The binder covered an extended strand at the N-terminus of its target and the largely hydrophobic faces of several nearby helices. That target was the DNA-directed RNA polymerase subunit Rpo4 from a Candidatus Bathyarchaeota archaeon, and the starting design was a 64-residue minibinder.

Target sequence: MGIKKISETDITVSEALEILLKQEDLKQYQKLVLEYLKEVSKLPADKAKKLVEELMKETGLSRKEAVILVNILPRSKHEIMAILSGGRDKEFLTLEKAEKIKSIIDKYV

Starting binder sequence: GKNKIYISKVSISGKFKFKNKKGYPIATIPEYEVDDDVSDKEIDDFLDKKDDKFEKKFEKFLKQ

Computed backbone of the complex, before any changes:
Amino acid sequence: MGIKKISETDITVSEALEILLKQEDLKQYQKLVLEYLKEVSKLPADKAKKLVEELMKETGLSRKEAVILVNILPRSKHEIMAILSGGRDKEFLTLEKAEKIKSIIDKYV
Amino acid sequence: GKNKIYISKVSISGKFKFKNKKGYPIATIPEYEVDDDVSDKEIDDFLDKKDDKFEKKFEKFLKQ
Repeated sequence: MGIKKISETDITVSEALEILLKQEDLKQYQKLVLEYLKEVSKLPADKAKKLVEELMKETGLSRKEAVILVNILPRSKHEIMAILSGGRDKEFLTLEKAEKIKSIIDKYV
Repeated sequence: GKNKIYISKVSISGKFKFKNKKGYPIATIPEYEVDDDVSDKEIDDFLDKKDDKFEKKFEKFLKQ
């Protein structure tokens, strides 16, 4: 079989919504996916993509971490700390870092 | 939690997998390389199989 997966890329729900909206002939379950994505998407896809890139560049977050933050759009530094605490060394994740992350997110909301 | 759920789309190069940490949804886009001698029917059959698997996972996700 000449079909091989070469990569997987984490994307925001806003980007997923954009992709699904461009697709024709959706099956019934895909319409349910579309409705779910409409419910949980909080930013236009272009803004969500830019926020992910800025978070990665300015704060050293991984793409996965940035995508999770953009999908949630937390509004306090303590919420940011809670979201990130499961995947990072505690010395990296400080209140000062969370405050910088919050300030970047605030520009897009 | 760190639970993940996959979302797959049938029709375009940008199939994505939706991954859900409880309360923290994530989507992914797989990329496939397709050899020149692979027919459209073979591609459709491959995507249909992925789509069937994803449908079951998404239905289970909605019931959480």

All structures and outcomes here came from computation, and none was measured in a laboratory.

The binder's second strand and the following loop ran along target residues Gly2 to Ile11, held by backbone hydrogen bonds. The start of that strand reached the target helix bearing Val67, Ile68 and Asn71, while the binder's own helix lay across target Tyr29, Leu32, Val33 and Tyr36. Each trial made two substitutions in the parent, meaning the best design at that point, and they were carried forward only if the prediction improved.

Trial 1 combined F16W and D51F. Binder Phe16 had no stable contact, while Asp51 formed a salt bridge with target Lys27 and both touched and hydrogen-bonded to Tyr29. Relative to the parent, the pair made the design a poorer predicted binder. Trp16 reached target Tyr36, but Phe51 kept only the packing against Tyr29. A phenyl ring cannot replace a carboxylate's polar bonds, which may have contributed to the decline.

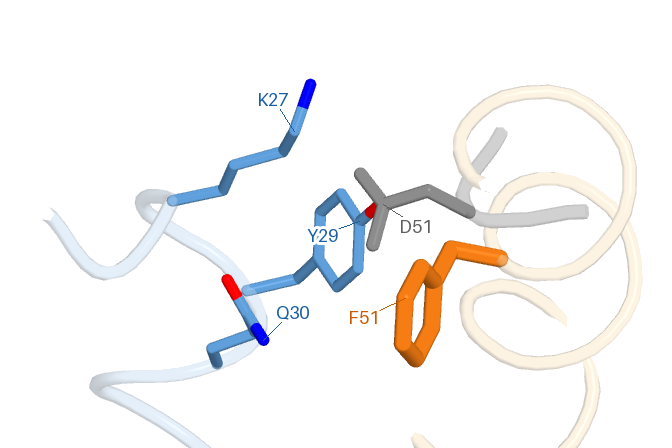
D51F is shown with the old side chain in gray, the new one in orange, and target Lys27, Tyr29 and Gln30 in blue. Here and below, any dashes link polar atoms that lie close in one sampled model; some don't hold up in repeat predictions, and the text doesn't count them.

Trial 2 made I29V and F54Y. Binder Ile29 paired its backbone with target Thr9 and rested on Ile11 and Ile19, and Phe54 lay against target Tyr29 and Val33. The variant was predicted to perform on par with the parent. The shorter Val29 lost Ile19, Tyr54 lost Val33, and binder Thr28 traded packing for a hydrogen bond with target Asp10. The backbone pairing survived, which perhaps made these losses tolerable.

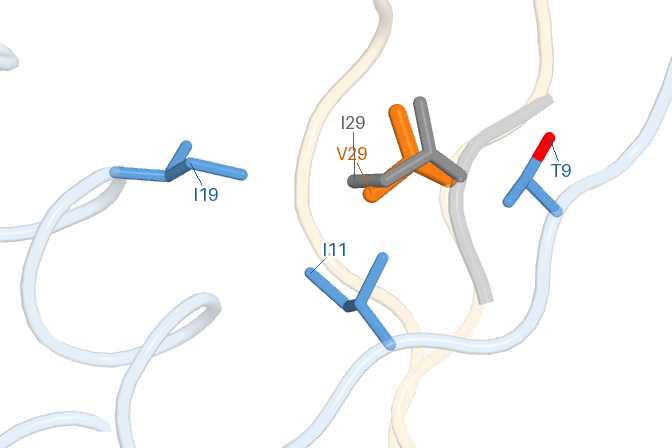
I29V is shown with target Thr9, Ile11 and Ile19.

Trial 3 introduced D35S and F58M. Binder Asp35 made a backbone bond with target Gly2, and Phe58 spanned target Leu32, Val33 and Tyr36. With these substitutions, predicted affinity was preserved. Ser35 added a hydrogen bond to the Gly2 backbone. Met58 touched only Val33, which binder Phe54 released, but binder Leu62 came against Tyr36 and may have partly made up for the missing ring.

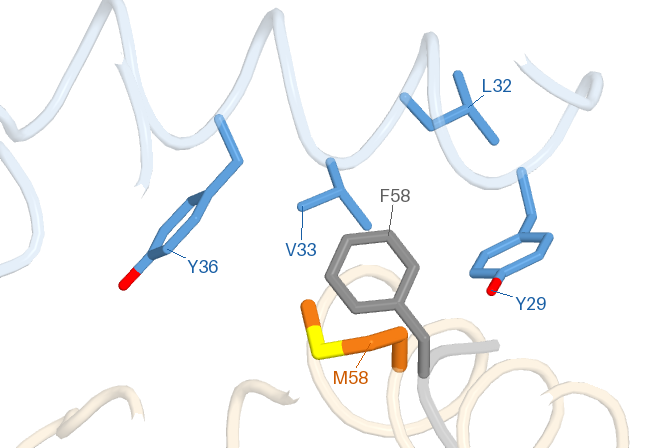
F58M is shown with target Tyr29, Leu32, Val33 and Tyr36.

Trial 4 paired P25I with E55K. Binder Pro25 touched target Val13 and bonded through its backbone to Asn71, while Glu55 leaned on target Tyr29. Relative to the parent, the result was an equivalent binder in the model. Ile25 kept both contacts and added target Tyr36. Lys55 still lay on Tyr29, suggesting that this contact depended on the side chain's carbon stem more than its charge.

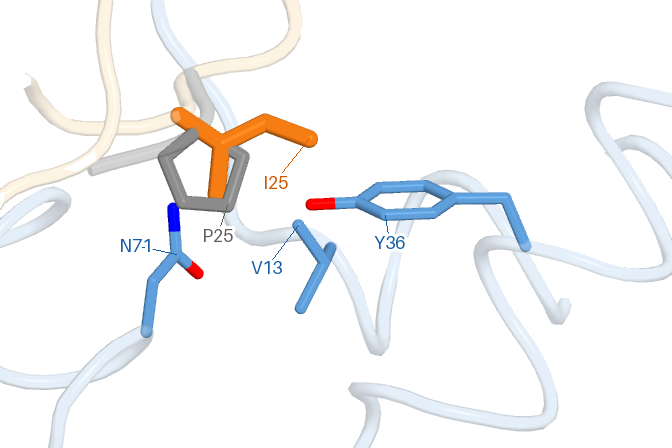
P25I is shown with target Val13, Tyr36 and Asn71.

Trial 5 repeated P25I, beside target Val13 and Asn71, with F16V at a loop position that had no lasting contact. Against the target, this variant was predicted to perform much like the parent. Val16 found no partner, and Ile25 again reached target Tyr36. That extra hydrophobic contact had now appeared twice without an evident benefit.

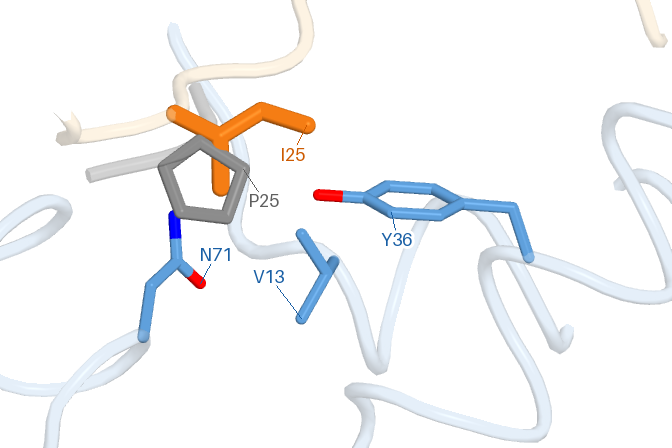
P25I is shown beside target Val13, Tyr36 and Asn71.

Trial 6 changed two strand neighbors, with E31Q and Y32D. Binder Glu31 made backbone bonds with target Ile6 and Ser7 and a further hydrogen bond to Ser7, while Tyr32 covered target Ile3, Lys4 and Lys5. With both made, predicted affinity fell sharply. The binder could no longer be placed reliably, so no new contacts could be assigned. Replacing a broad aromatic side chain with a small charged one may have undermined the strand pairing, although neither substitution was tested alone.

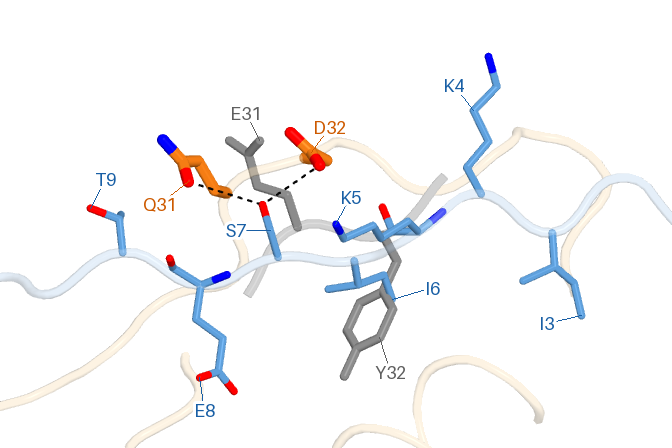
E31Q and Y32D are shown along target residues Ile3 to Thr9.

Trial 7 made K9Q and Y24W. Binder Lys9 had no regular partner, whereas Tyr24 sat among target Ile68, Ile72 and Ile83. The substitutions left the design an equivalent predicted binder. Gln9 stayed uninvolved, and Trp24 held Ile68 and Ile72 but lost Ile83. This hydrophobic patch seemed to accept either aromatic side chain.

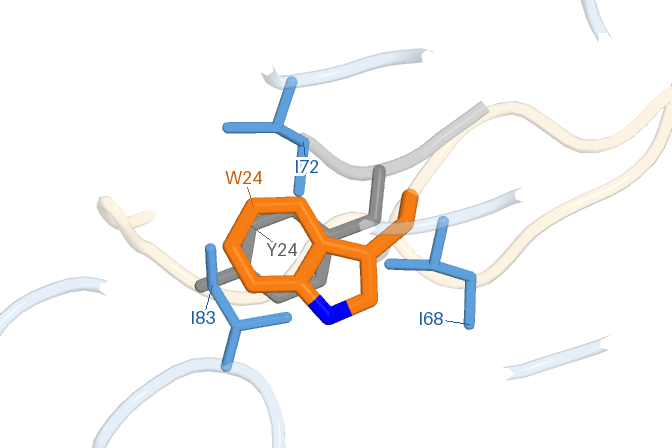
Y24W is shown with target Ile68, Ile72 and Ile83.

Trial 8 combined V38T and D51W. Binder Val38 touched target Gly2 and Ile3, and Asp51 made its polar bonds with target Lys27 and Tyr29. The variant was predicted to perform worse than the parent. Thr38 kept only Ile3, while Trp51 gave up both partners to rest on target Gln30. A second decline with an aromatic residue at position 51 suggested a poor fit there, though Thr38 could have shared the cost.

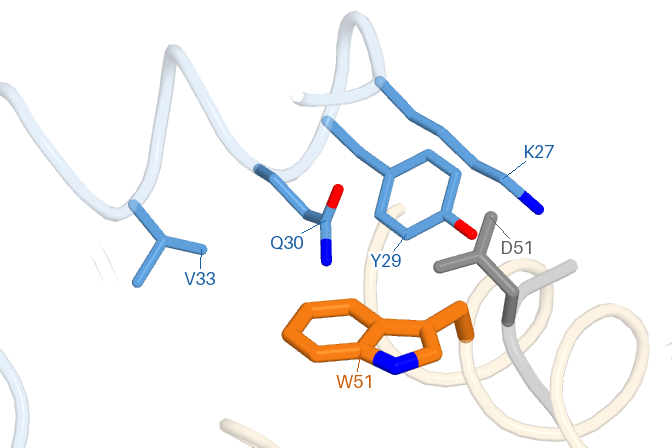
D51W is shown with target Lys27, Tyr29, Gln30 and Val33.

Trial 9 tested P25M, at the proline beside target Val13 and Asn71, with V34N, at a valine resting on target Ile3. With these in place, computed affinity held steady. Met25 added target Tyr36, as isoleucine had, while the polar Asn34 only grazed target Gly2 and Ile3. Either both changes mattered little or a gain offset a loss.

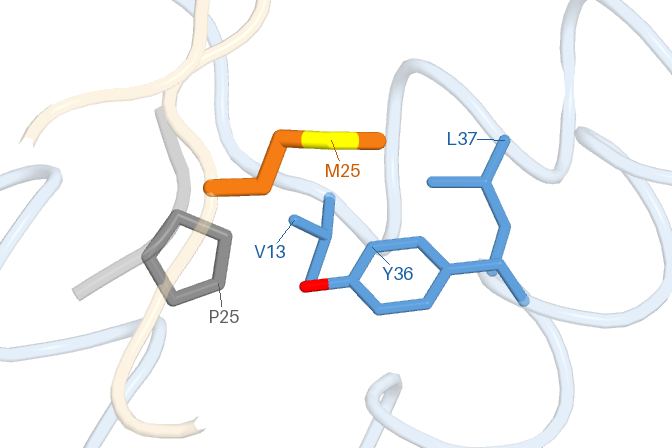
P25M is shown with target Val13, Tyr36 and Leu37.

Trial 10 made F18L and I29L. Binder Phe18 had no stable contact, and Ile29 lay on target Ile11 and Ile19. Relative to the parent, the pair gave a comparable predicted binder. Leu18 remained unengaged, and Leu29 kept both contacts and the backbone bond to target Thr9, consistent with an exchange between hydrophobic side chains of equal size.

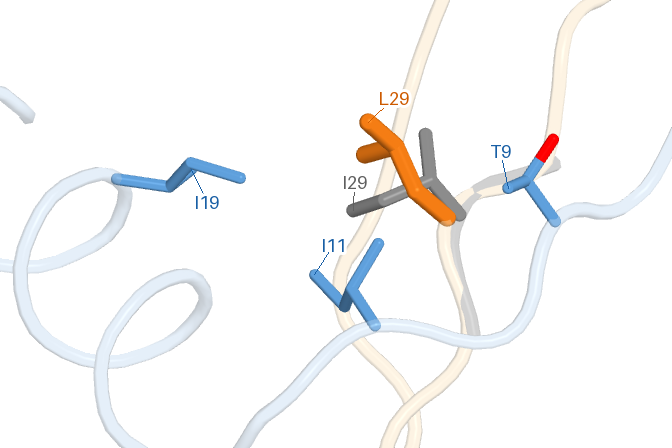
I29L is shown with target Thr9, Ile11 and Ile19.

Trial 11 introduced K17Y and F46R. Binder Lys17 had no settled partner, while Phe46 pressed on target Ile3. Against the target, the variant performed worse than the parent in the model. Arg46 kept Ile3 and bonded to the backbone of target Met1. Tyr17 reached target Ile68, but binder Tyr24 lost that residue and Pro25 lost its bond to target Asn71. The new contacts may have displaced more useful ones.

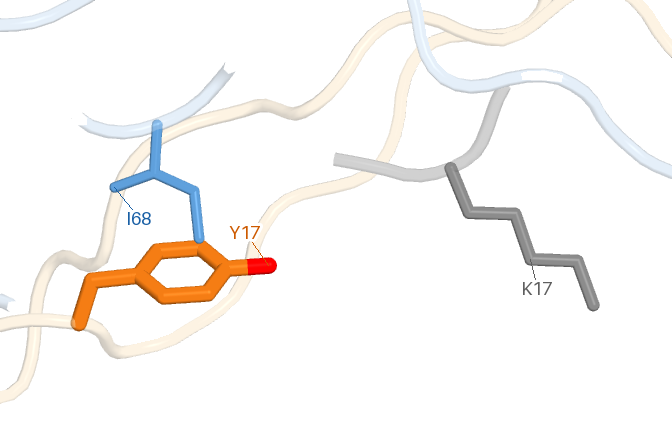
K17Y is shown near target Ile68, with the old binder laid onto the new pose.

Trial 12 paired A27R with D51E. Binder Ala27 touched target Ile11 and paired with its backbone, and Asp51 engaged target Lys27 and Tyr29. With both substitutions, predicted affinity slipped. Glu51 kept the polar bonds and Arg27 added target Ala16, so the local contacts did not explain the decline. The cost may have arisen nearby, where binder Tyr24 left target Ile68 for Val40 and Asn71, and binder Pro25 again lost its backbone bond.

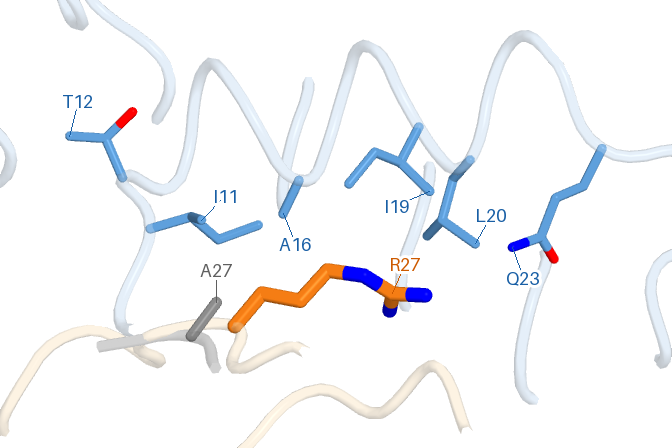
A27R is shown with target Ile11, Thr12, Ala16, Ile19, Leu20 and Gln23.

Trial 13 made F18K and P30L. Binder Phe18 had no lasting contact, and Pro30 only brushed target Lys5, Ser7 and Glu8. Relative to the parent, these made the design a far better predicted binder, and both were carried forward. Leu30 settled against target Glu8, while Lys18 found no partner. Binder Tyr6 and Ile12 gained target Ile6 and Val33, respectively, and Thr28 exchanged packing for a hydrogen bond with target Asp10. Binder Asp51 lost its salt bridge, and Phe54 lost target Val33. Proline constrains the backbone and often distorts strands, so its removal may have let the sheet seat better. A charged residue may also have suited loop position 18, and the two effects were not separated.

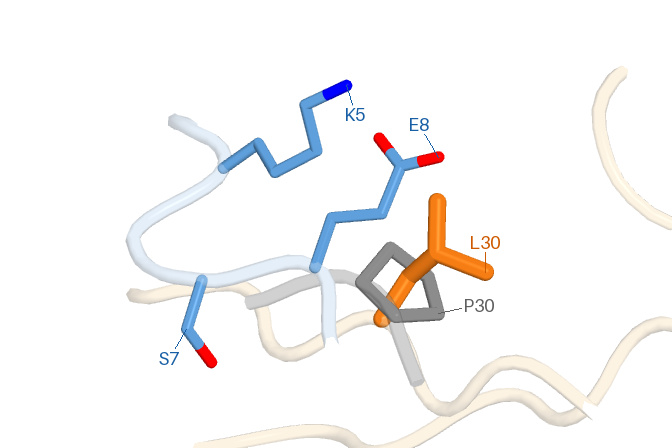
P30L is shown with target Lys5, Ser7 and Glu8.

Trial 14 added I29F and F54Y to the new parent, in which Ile29 touched target Thr9, Ile11 and Ile19, and Phe54 touched target Tyr29. The variant was predicted to perform worse than that parent. Phe29 kept the backbone bond and both isoleucines but no longer packed against Thr9, and binder Leu62 gained target Tyr36. Tyr54 scarcely reached Tyr29, a contact it had kept in trial 2, which might explain the different outcome.

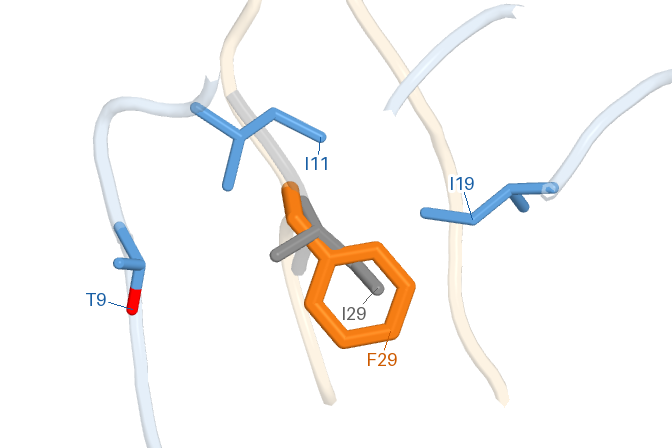
I29F is shown with target Thr9, Ile11 and Ile19.

Trial 15 combined D35A and F61I. Binder Asp35 paired with target Gly2, and Phe61 rested on target Tyr36. With these changes, modelled affinity dropped steeply. Ala35 retained its contacts, but Ile61 no longer held Tyr36, and binder Tyr6, Val10 and Ile12 lost target Ile6, Ile19 and Val33, respectively. Since position 35 had already tolerated serine, the likelier cause was removal of the ring at 61, which may also have supported the binder's first strand.

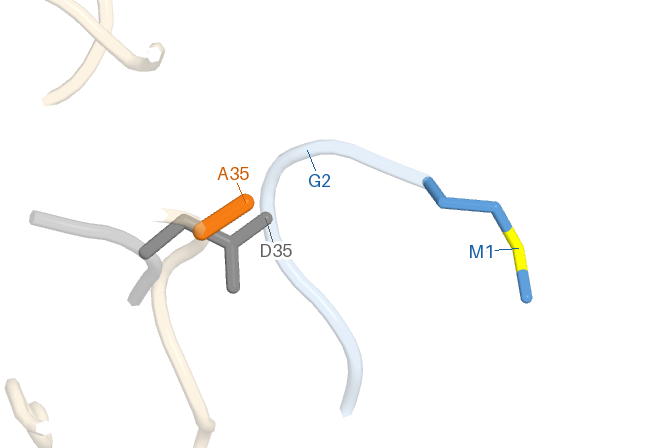
D35A is shown with target Met1 and Gly2, with the old binder laid onto the new pose.

Trial 16 made K15V and I29F. Binder Lys15 had no stable contact, and Ile29 lay against target Thr9, Ile11 and Ile19. Relative to the parent, the pair produced a better predicted binder, which became the new parent. Val15 reached target Ile68, while Phe29 made the same contacts as in trial 14. Binder Leu62 again gained target Tyr36, and Thr28 lost its hydrogen bond to target Asp10. As I29F had accompanied both a decline and a gain, the added hydrophobic cover on Ile68 was the more plausible benefit.

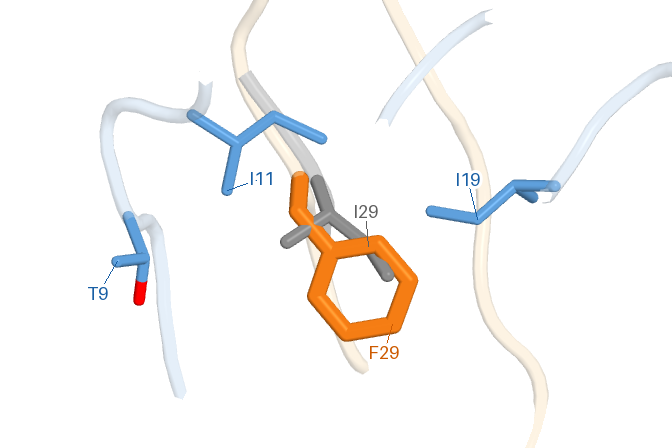
I29F is shown beside target Thr9, Ile11 and Ile19.

Trial 17 introduced E31M and V38E. Binder Glu31 paired with target Ile6 and Ser7 and also bonded to Ser7 through its side chain, while Val38 touched target Gly2 and Ile3. The variant was predicted to perform far worse than the parent. Met31 kept the pairing but lost the side-chain bond, and Glu38 bonded to Gly2 but left Ile3. Despite gains elsewhere, binder Val15 lost target Ile68, and Ile26 lost target Asp10 and Val67. Removing a polar bond and putting charge beside Ile3 may together have shifted the binder.

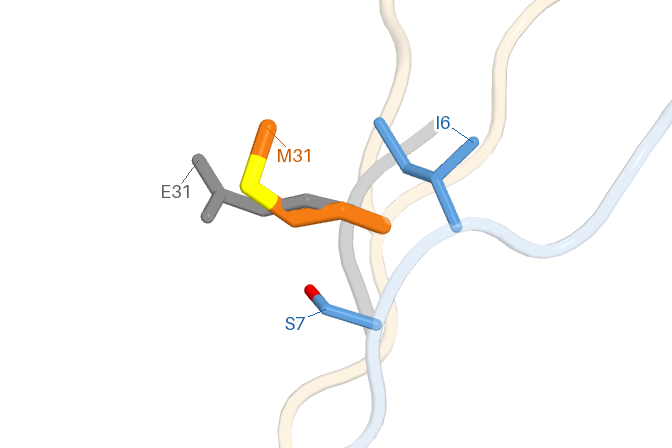
E31M is shown with target Ile6 and Ser7.

Trial 18 reversed two charges on the binder's helix, with E55K and K57E. Glu55 leaned on target Tyr29, and Lys57 had no regular partner. With the charges reversed, predicted affinity declined. Lys55 kept Tyr29 and Glu57 remained unengaged, so the contacts offered no explanation. E55K had been tolerated in trial 4, which pointed tentatively to K57E or the combination.

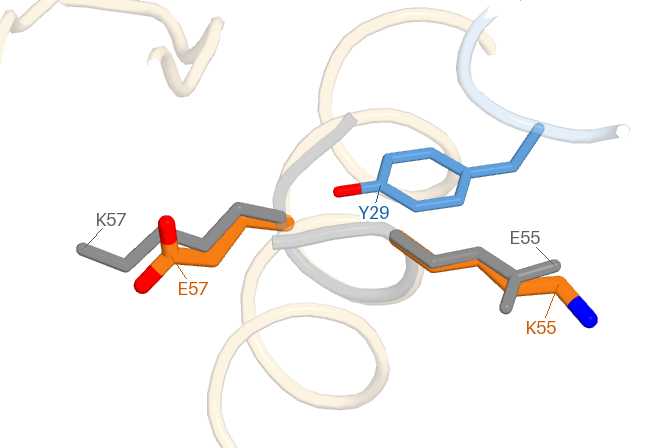
E55K and K57E are shown with target Tyr29.

Trial 19 made E42M and F46N. Binder Glu42 only skimmed target Ile3, whereas Phe46 lay against it. Relative to the parent, these made the design a much poorer predicted binder. Met42 remained marginal and Asn46 still touched Ile3. Binder Val15, Ile26 and Asp51 lost packing against target Ile68, Val67 and Lys27, respectively, while new contacts formed at target Tyr29 and Tyr36. As in trial 11, a polar replacement for Phe46 coincided with distant changes, suggesting that the ring helped to set the binder's position.

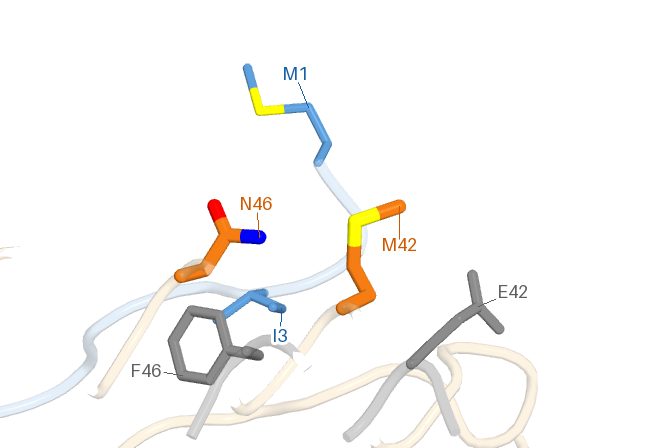
F46N and E42M are shown with target Met1 and Ile3.

The best design overall came from trial 16 and carried K15V, F18K, I29F and P30L. It was predicted to bind far better than the starting design, and its interface was modelled with confidence.

Final binder sequence: GKNKIYISKVSISGVFKKKNKKGYPIATFLEYEVDDDVSDKEIDDFLDKKDDKFEKKFEKFLKQ

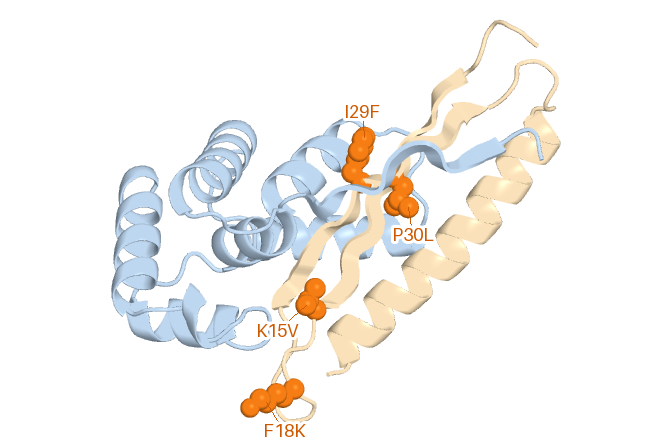
The whole final complex is shown with the target in pale blue, the binder in pale orange, and the side chains that differ from the start as orange spheres.

The predictions favored a binder whose residues 27 to 35 paired along target Gly2 to Ile11, with Glu31 bonding to target Ser7 and an aromatic residue at 32. Position 29 accepted several hydrophobic side chains over target Ile11. The largest gain came with leucine replacing proline at 30 together with lysine at 18.

Around that strand, they favored hydrophobic cover at three sites: binder Tyr32, Val38 and Phe46 on target Ile3; binder Val15 and an aromatic residue at 24 on target Ile68; and binder Ile12, Phe58, Phe61 and Leu62 on target Tyr36. Aspartate remained the preferred residue at 51, beside target Lys27 and Tyr29, although its salt bridge came and went. Binder positions 25 and 58 tolerated the other hydrophobic side chains tried.

The predictions argued against polar or charged replacements at binder positions 32, 38 and 46, large aromatics at 51, removal of Glu31 or Phe61, and changes that drew Val15 or Tyr24 off target Ile68. Because every trial changed two residues, each of these single-position preferences remained an inference.